The binder, an antibody Fv, covered a face of its target built from helix, strand and loop, crowded with lysines and arginines but broken by greasy and aromatic patches and a few acids. The target was gamma-aminobutyric acid receptor-associated protein, a small ubiquitin-like protein that works in autophagy. Every structure and every binding outcome here was computed, and none was measured.

Target sequence: MKFVYKEEHPFEKRRSEGEKIRKKYPDRVPVIVEKAPKARIGDLDKKKYLVPSDLTVGQFYFLIRKRIHLRAEDALFFFVNNVIPPTSATMGQLYQEHHEEDFFLYIAYSDESVYGL

Starting design, VH then VL: VH: QVQLVQSGAEVKKPGASVKVSCKASGYFFRLYAISWVRQAPGQGIEWMGWIDPASGHTNYAQKVQGRVTMTTDRSTSTAYMDLRSLRSDDTAVYYCARADPEMPGDKVVDFGLDVWGQGTTVTVSS VL: DVVMTQSPLSLPVTLGQPASISCRSSQSLVDSDGINYLNWFQQRPGQSPRRLIYKASNRASGVPDRFSGSGSGTDFTLKISRVEAEDVGFYYCMQNFDERPTFGGGTKVEIK

Structure prediction before any mutation:
């Protein structure tokens, strides 16, 4: 999956920052959230989040829905490594399983259930 | 809707302690840090410290270091600020405010204070 | 701690006219990505503060477009393009560049 954050920030800077965050805030996980390519959905002006490990994916959906001003009927899908994560998983479980070597978890969002469409 | 509702006004004597509560609703309490600030009569706003409900980690302003303790109760979604050894210059309105979980640029934490409680007046007089 | 200095301390204004408030920080508030961690708050008489501007120039939700923020580094400005009666009160800048936010001393806006 493609992330503007990775294009704009060198790996060594991201890794240094992510490692520092994890040491200082061990009960939270750093997350990058970006709109999927070609998605027809509102933009997110804040991309980088520090969220509690025990927050569920479903609770994080609620936060993102509010920030992009979605109506109740509007669809929202998250993608982690091209897969839709279960809403009952915690952000800590998702982070442990899918964080990158820079210590960030990368999540794309879309109005479509298939990434890039 | 998001709200922070604080405990009522307090009148204290010098040397006493005060504990102000701040009950959160309408959002996931552990997601946002809570800052405490105060405003003396006719004066500006002074930051006192913050607490992260997810970890219990705190950071206190130097002027109140050693006299303040900030805690949370996740089961009731309530933050507390306990200020000890009160002096007359502690007379102020005390506010809680929540900090956005967005990380600023290459900085570690953002404490932007997007929602504020209604304030708690604490009067310290002999 | 970062010292925030506001001017003027008092700003009498005429309804319908522009108003401008200055804020200066003792150190730069811009990060390596060009983001300035400077906020503006409004406190109406008898009310809690509310956020008007974040990241130096972004209006918070529900804030009228007559409020705008500008500046970078150490010098920042809040402008009200046409002052309304409801704009009376105190205005504060705040830096959130680090984990120890600090406020300016405030500017009282009142109608002449």
């Amino acid at each position: 999956m493609k992330f503007v954050y990775k294009e704009e920030h060198p790996f060594e800077k991201r890794r240094s920052e992510g490692e520092k965050i994890r040491k200082k805030y061990p009960d939270r996980v750093p997350v990058i959230v970006e709109k999927a390519p070609k998605a027809r959905i509102g933009d997110l002006d804040k991309k980088k989040y520090l969220v509690p490990s025990d927050l569920t994916v479903g609770q994080f959906y609620f936060l993102i829905r509010k920030r992009i001003h979605l109506r109740a009927e509007d669809a929202l899908f998250f993608f982690v490594n091209n897969v839709i994560p279960p809403t009952s998983a915690t952000m800590g479980q998702l982070y442990q399983e899918h964080h990158e070597e820079d210590f960030f978890l990368y999540i794309a969002y879309s109005d479509e259930s298939v990434y890039g469409l | 809707q998001v709200q922070l509702v604080q405990s009522g006004a307090e009148v204290k004597k010098p040397g006493a302690s005060v504990k102000v509560s701040c009950k959160a609703s309408g959002y996931f309490f552990r997601l946002y840090a809570i800052s405490w600030v105060r405003q003396a009569p006719g004066q500006g706003i002074e930051w006192m410290g913050w607490i992260d409900p997810a970890s219990g980690h705190t950071n206190y302003a130097q002027k109140v270091q050693g006299r303040v303790t900030m805690t949370t109760d996740r089961s009731t979604s309530t933050a507390y600020m306990d200020l000890r050894s009160l002096r007359s210059d502690d007379t102020a309105v005390y506010y809680c405010a929540r900090a956005d979980p967005e990380m600023p640029g290459d900085k570690v934490v953002d404490f932007g204070l997007d929602v504020w409680g209604q304030g708690t007046t604490v009067t310290v007089s002999s | 701690d970062v010292v925030m200095t506001q001017s003027p301390l008092s700003l009498p204004v005429t309804l319908g006219q522009p108003a401008s408030i200055s804020c200066r920080s003792s150190q730069s508030l811009v990060d390596s990505d060009g983001i300035n961690y400077l906020n503006w708050f409004q406190q109406r008489p008898g009310q809690s503060p509310r956020r008007l501007i974040y990241k130096a120039s972004n209006r918070a939700s529900g804030v009228p477009d007559r409020f705008s923020g500008s500046g970078s580094g150490t010098d920042f400005t809040l402008k009200i393009s046409r002052v309304e009666a409801e704009d009376v009160g105190f205005y504060y800048c705040m830096q959130n560049f680090d984990e120890r936010p600090t406020f300016g001393g405030g500017t009282k806006v009142e109608i002449k």

Residues were numbered straight along each chain, so the numbers will not match the usual antibody schemes. In the starting design, VH R30 paired with target D54 and VH D52 with target R28, while VH W50 lay against target Y25. In the third heavy-chain loop, D100 and E102 faced target K46, with D100 also reaching R67. M103 sat among target I21, K48, Y49 and L50. From VL, E99 paired with target K24. The starting design was the first incumbent.

The first design carried VH D100->S/D106->R/V108->E. D100 held salt bridges to target K46 and R67, D106 only grazed E17 and K48, and V108 lay on K20 and Y25. It was predicted to bind far worse, and the incumbent stayed. The model gave no trustworthy placement for the new side chains. A likely contributor was the loss of D100's negative charge opposite two basic residues, though the three replacements were never separated.

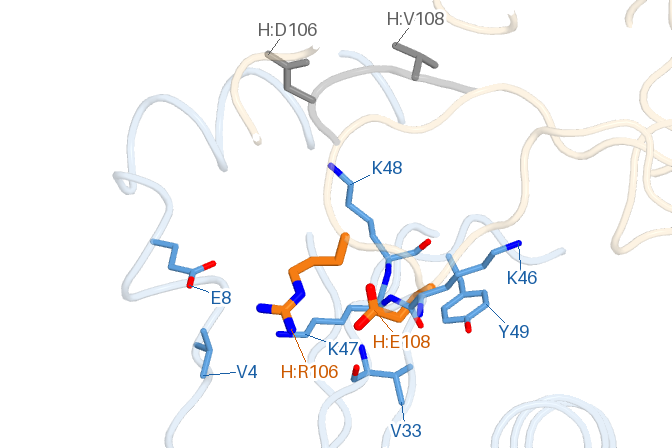
VH V108->E and D106->R laid onto the earlier design's pose, with the old side chains gray, the new ones orange and target residues including K48 and Y49 blue. Each close-up shows one of several predicted models, with close polar atoms joined by dashes; some don't hold up in repeat predictions, and the text doesn't count them.

Next came VH M103->I/D106->R. M103 packed on target I21, K48, Y49 and L50 and shared a backbone-to-backbone hydrogen bond with K48; D106 again had only marginal contact with E17 and K48. This design, too, was predicted to bind far worse than the incumbent, which was kept. No reliable contacts could be read. Putting a positive charge at 106, near the lysine K48, may have hurt, but the change at M103 could equally have mattered.

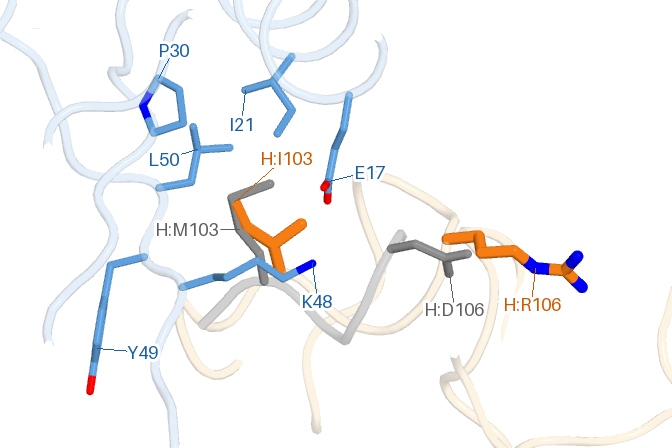
VH M103->I and D106->R, drawn with target E17, I21, P30, K48, Y49 and L50.

Attention moved to the second heavy-chain loop with VH A54->R/S55->E. The small A54 rested on target R28 and P52, and S55 on D27. The prediction was again far worse binding, so nothing was carried forward. The new side chains had no dependable pose, but the chemistry offers a plausible reason: each replacement set a charge near a target residue of the same sign, arginine by R28 and glutamate by D27.

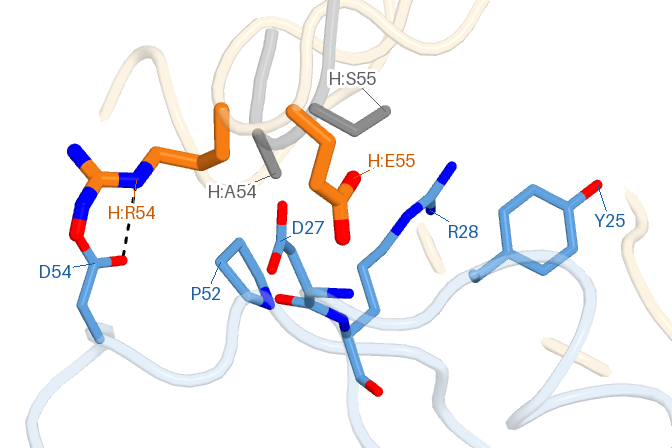
VH A54->R and S55->E, drawn with target Y25, D27, R28, P52 and D54.

The next replacements were VH S55->L/D100->S/P101->Y. S55 lay against target D27, D100 made its salt bridges to K46 and R67, and P101 contributed a backbone-to-backbone hydrogen bond with L50. The design was predicted to bind worse, and the incumbent held its place. The interface was not resolved well enough to list new contacts. Serine at 100 again removed a charge that had faced two basic residues, which probably counted against it.

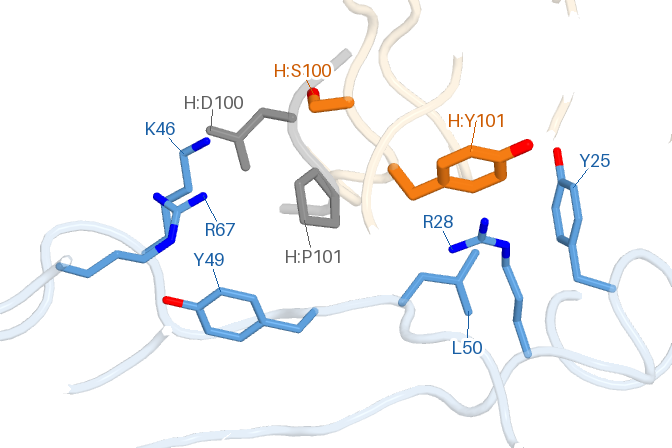
VH P101->Y and D100->S, drawn with target Y25, R28, K46, Y49, L50 and R67.

Then VH H57->V/P101->I/D106->E was tried. H57 barely met target Y25, P101 had its backbone bond to L50, and D106 skimmed E17 and K48. This design was predicted to bind far better and became the incumbent. V57 now packed on Y25, and I101 packed on R28 and L50, while E106 had no lasting contact. Some contacts went: L31 left V51, Y32 lost its hydrogen bond to R67, and S55 shifted from D27 to Y25. Added greasy surface at 57 and 101 may explain the gain, but the three replacements arrived together.

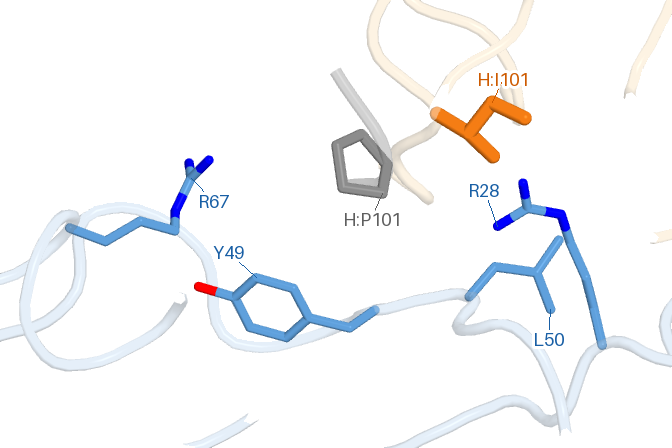
VH P101->I, drawn with target R28, Y49, L50 and R67.

On that background, VH D100->E was combined with VL S32->D. D100 now paired only with target R67, and VL S32 had no steady contact. The pair was predicted to bind better, and it was carried forward. E100 formed salt bridges with both K46 and R67, VL D32 formed one with K13, and VH E106 came to rest on K20. More negative charge facing a basic surface is the natural inference, with the credit left undivided.

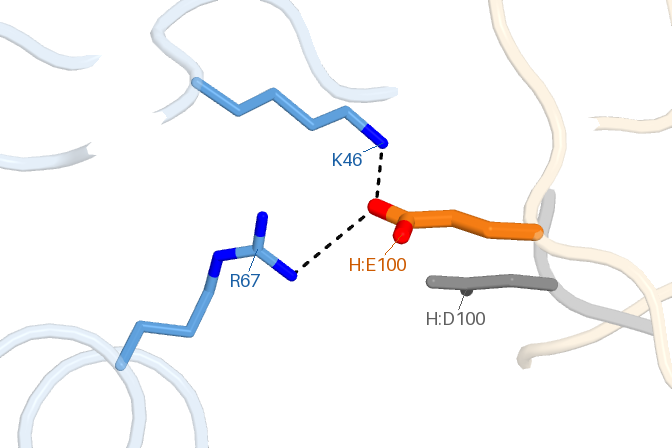
VH D100->E, drawn with target K46 and R67.

VH R30->K/D52->E kept the charge at both positions. R30 paired with target D54 and gave a backbone hydrogen bond to R28; D52 packed on R28 and paired with it. Even so, the design was predicted to bind far worse, and the incumbent remained. K30 still paired with D54 and added L55, and E52 still paired with R28. R74 gained a salt bridge with D54, and F28 traded L55 for F62. L31 lost its backbone hydrogen bond to R28, but the contacts do not explain so large a drop.

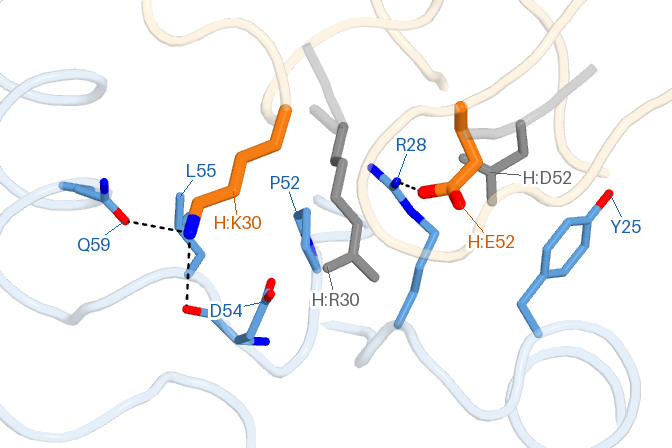
VH R30->K and D52->E, drawn with target Y25, R28, P52, D54, L55 and Q59.

VH D52->T/V108->A came with VL D33->S. D52 paired with target R28, V108 packed on Y25 and L50, and VL D33 hydrogen-bonded to H9 while sitting near the like-charged E8. Binding was predicted to be far worse, so the incumbent was unchanged. The interface could not be placed with confidence. Threonine cannot supply the charge that D52 offered R28, a probable part of the loss.

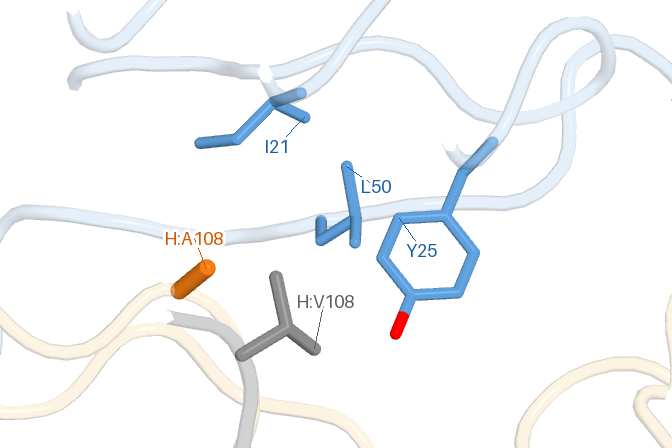
VH V108->A, drawn with target I21, Y25 and L50.

In VH S55->R/G105->I, both replacements were much larger than what they displaced. S55 packed on target Y25, and G105 hardly touched E17 and K48. Far worse binding was predicted, and the incumbent survived. No contacts could be trusted for either new side chain. Bulk at one or both small positions is a reasonable suspect, though the design cannot say which.

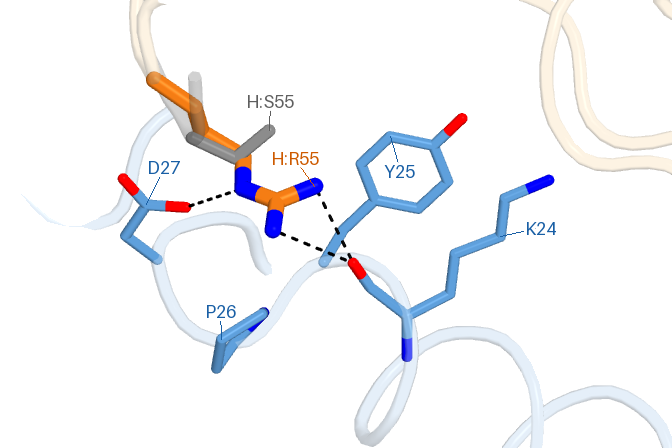
VH S55->R, drawn with target K24, Y25, P26 and D27.

VH L31->R/E106->L followed. L31 gave a backbone hydrogen bond to target R28. E106, by now well engaged, bonded to S16, packed on E17 and K20, and paired with K20. The outcome was again a prediction of far worse binding, and the incumbent was retained. R31 kept the backbone bond and packed on L63, but lay near the like-charged R28 and R67. L106 kept only E17. VL K55 gained a salt bridge with D45 but also neared R67, and I101 lost a backbone bond to K46. Repulsion at 31 and the lost charge at 106 both fit the result.

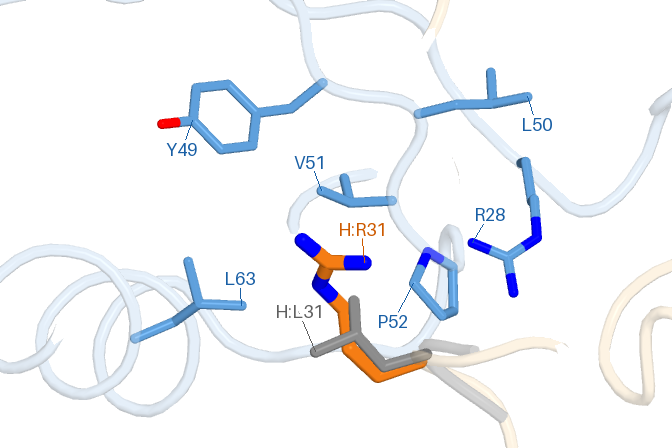
VH L31->R, drawn with target R28, Y49, L50, V51, P52 and L63.

A subtler pair was VH V57->L/V108->A. V57 packed on target Y25, and V108 on Y25 and L50. The design was predicted to bind worse than the incumbent, which stayed. L57 added K24 to its contact with Y25, but A108 no longer reached L50, and E106 lost S16 and E17. The smaller side chain at 108 probably gave up useful greasy contact.

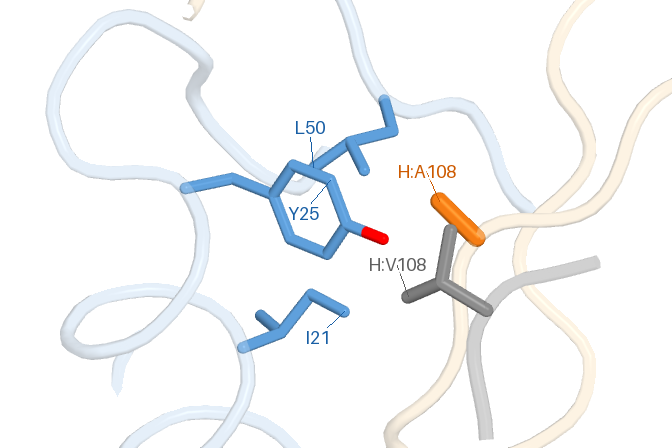
VH V108->A, drawn with target I21, Y25 and L50.

VH R30->L/G105->N was next. R30 paired with target D54 and gave its backbone bond to R28; G105 just brushed E17 and K48. Predicted binding was about the same, so the incumbent was not replaced. L30 kept the backbone bond and packed on P52, N105 gained a backbone hydrogen bond to K48, and E106 lost its bond to S16. R74 picked up a salt bridge with D54, which may have made up for the charge lost at 30.

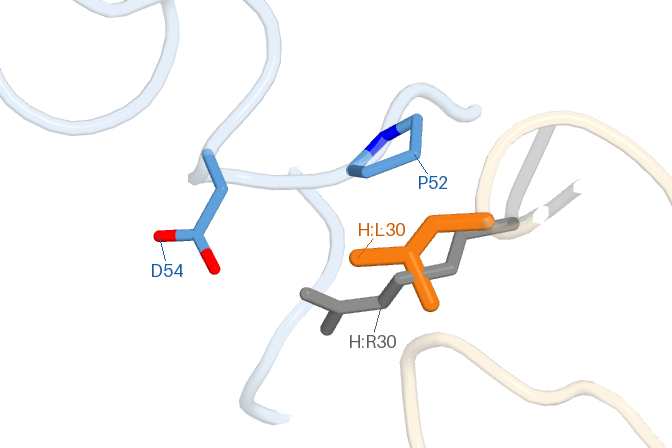
VH R30->L, drawn with target P52 and D54.

VH V57->L/E102->D/M103->Y touched three contact positions. V57 lay on target Y25, E102 paired with K46, and M103 packed on I21, K48, Y49 and L50 with a backbone hydrogen bond to K48. The design was predicted to bind worse, leaving the incumbent in place. L57 stayed on Y25, and Y103 added P30 and F104 but lost the backbone bond. D102 barely reached K46 and K48. D52 also lost its packing on R28, I101 its backbone bond to K46, and V108 its contact with L50, while F28 gained Q59. The shorter acid at 102 likely cost the salt bridge.

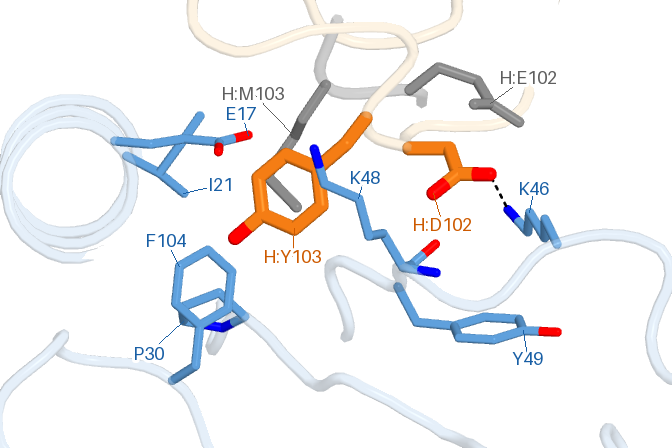
VH M103->Y and E102->D, drawn with target E17, I21, P30, K46, K48, Y49 and F104.

VH L31->M/G105->M/V108->Y brought in larger side chains. L31 gave its backbone bond to target R28, G105 made slight contact with E17 and K48, and V108 packed on Y25 and L50. Worse binding was predicted, and the incumbent carried on. M31 kept the backbone bond and packed on V51 and L63, F28 gained Q59, F62 and L63, and M105 still made little contact. Y108 exchanged L50 for I21. With several contacts gained, the interface does not account for the decline.

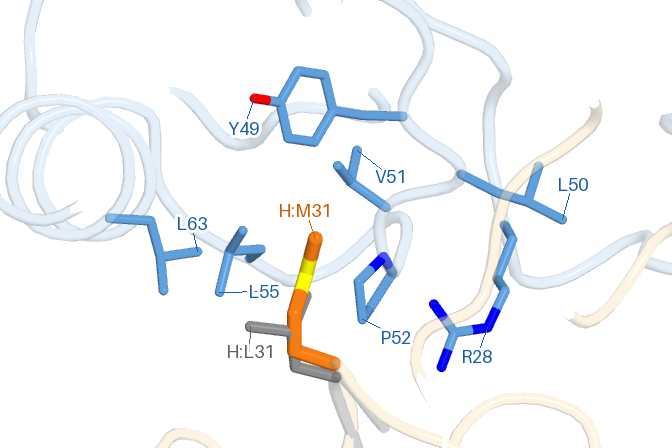
VH L31->M, drawn with target R28, Y49, L50, V51, P52, L55 and L63.

VH P104->I was paired with VL P101->A, and neither proline had a steady contact with the target. The design was predicted to bind better and became the incumbent. The new residues did not touch the target either. M103 gained F104 but lost its backbone bond to K48, and I101 lost its backbone bond to K46. These contacts give no clear reason for the gain; an indirect effect within the antibody is possible but unproven.

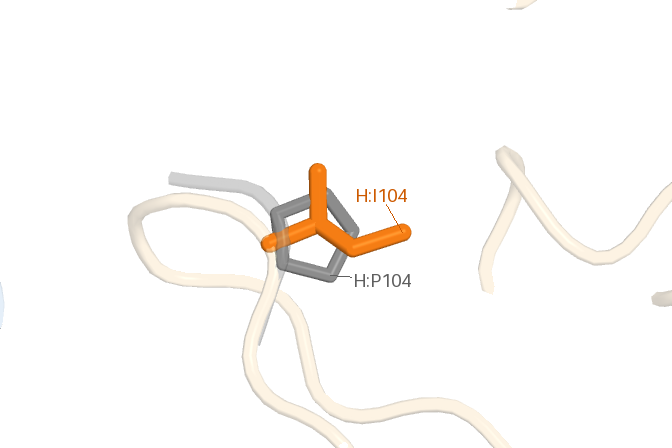
VH P104->I, with no target residue close enough to be drawn.

VH V57->S/I101->P/E106->F then altered three contacting residues, with proline returning at 101. V57 packed on target Y25, I101 on R28 and L50, and E106 held S16, E17 and K20. This design was predicted to bind far worse, and the incumbent stood. S57 stayed on Y25 and bonded to the backbone of K24, P101 lost L50, and W50 lost Y25. F106 packed on E17 and K20 but could not pair with K20, so the missing charge probably contributed.

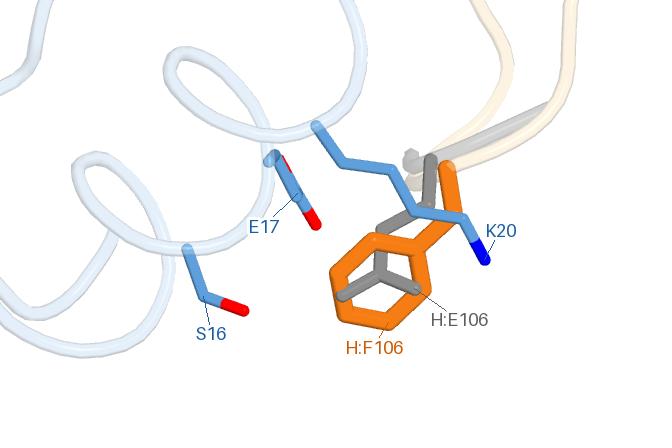
VH E106->F, drawn with target S16, E17 and K20.

The overall best was therefore the design with VH H57->V, D100->E, P101->I, P104->I and D106->E, and VL S32->D and P101->A. It was predicted to bind far better than the starting design.

Best design, VH then VL: VH: QVQLVQSGAEVKKPGASVKVSCKASGYFFRLYAISWVRQAPGQGIEWMGWIDPASGVTNYAQKVQGRVTMTTDRSTSTAYMDLRSLRSDDTAVYYCARAEIEMIGEKVVDFGLDVWGQGTTVTVSS VL: DVVMTQSPLSLPVTLGQPASISCRSSQSLVDDDGINYLNWFQQRPGQSPRRLIYKASNRASGVPDRFSGSGSGTDFTLKISRVEAEDVGFYYCMQNFDERATFGGGTKVEIK

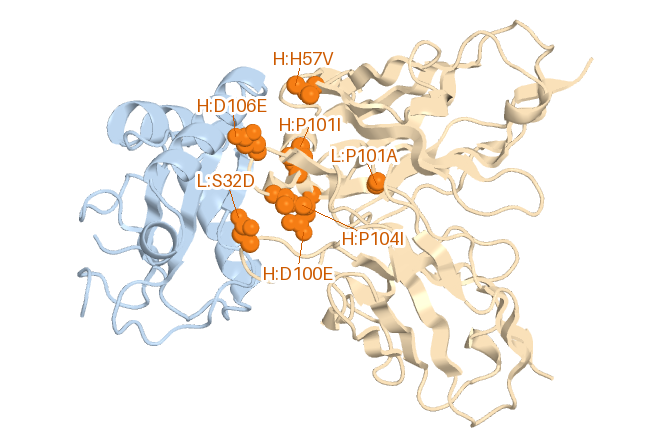
The whole final complex, with the target pale blue, the binder pale orange, and the side chains that differ from the start shown as orange spheres.

What the predictions favored was a binder that answered this basic surface with acids. On VH, that meant glutamate at 100 for target K46 and R67, at 102 for K46, and at 106 for S16 and K20; aspartate at 52 faced R28. On VL, D32 faced K13 and E99 faced K24, though E99 was never varied. Designs that put serine at 100, or arginine, leucine or phenylalanine at 106, all fared worse, always with other replacements present. Charge alone was not enough, since the design with glutamate at 52 and lysine at 30 also fell far behind.

Between the acids, the predictions favored fitted greasy contacts: V57 and V108 on target Y25, I101 on R28 and L50, and M103 among I21, P30, L50 and F104. Leucine or serine at 57, alanine, tyrosine or glutamate at 108, and isoleucine or tyrosine at 103 appeared only in designs predicted to be worse, but never alone. W50, also on Y25, was left untested. VH 54 and 55 seemed best kept small, and L31 uncharged. Position 30 was less clear, as leucine there, alongside G105->N, came out level. The things to avoid were positive charge facing R28, R67 or the lysines, bulk at the small positions, and the assumption that more contacts must mean stronger predicted binding.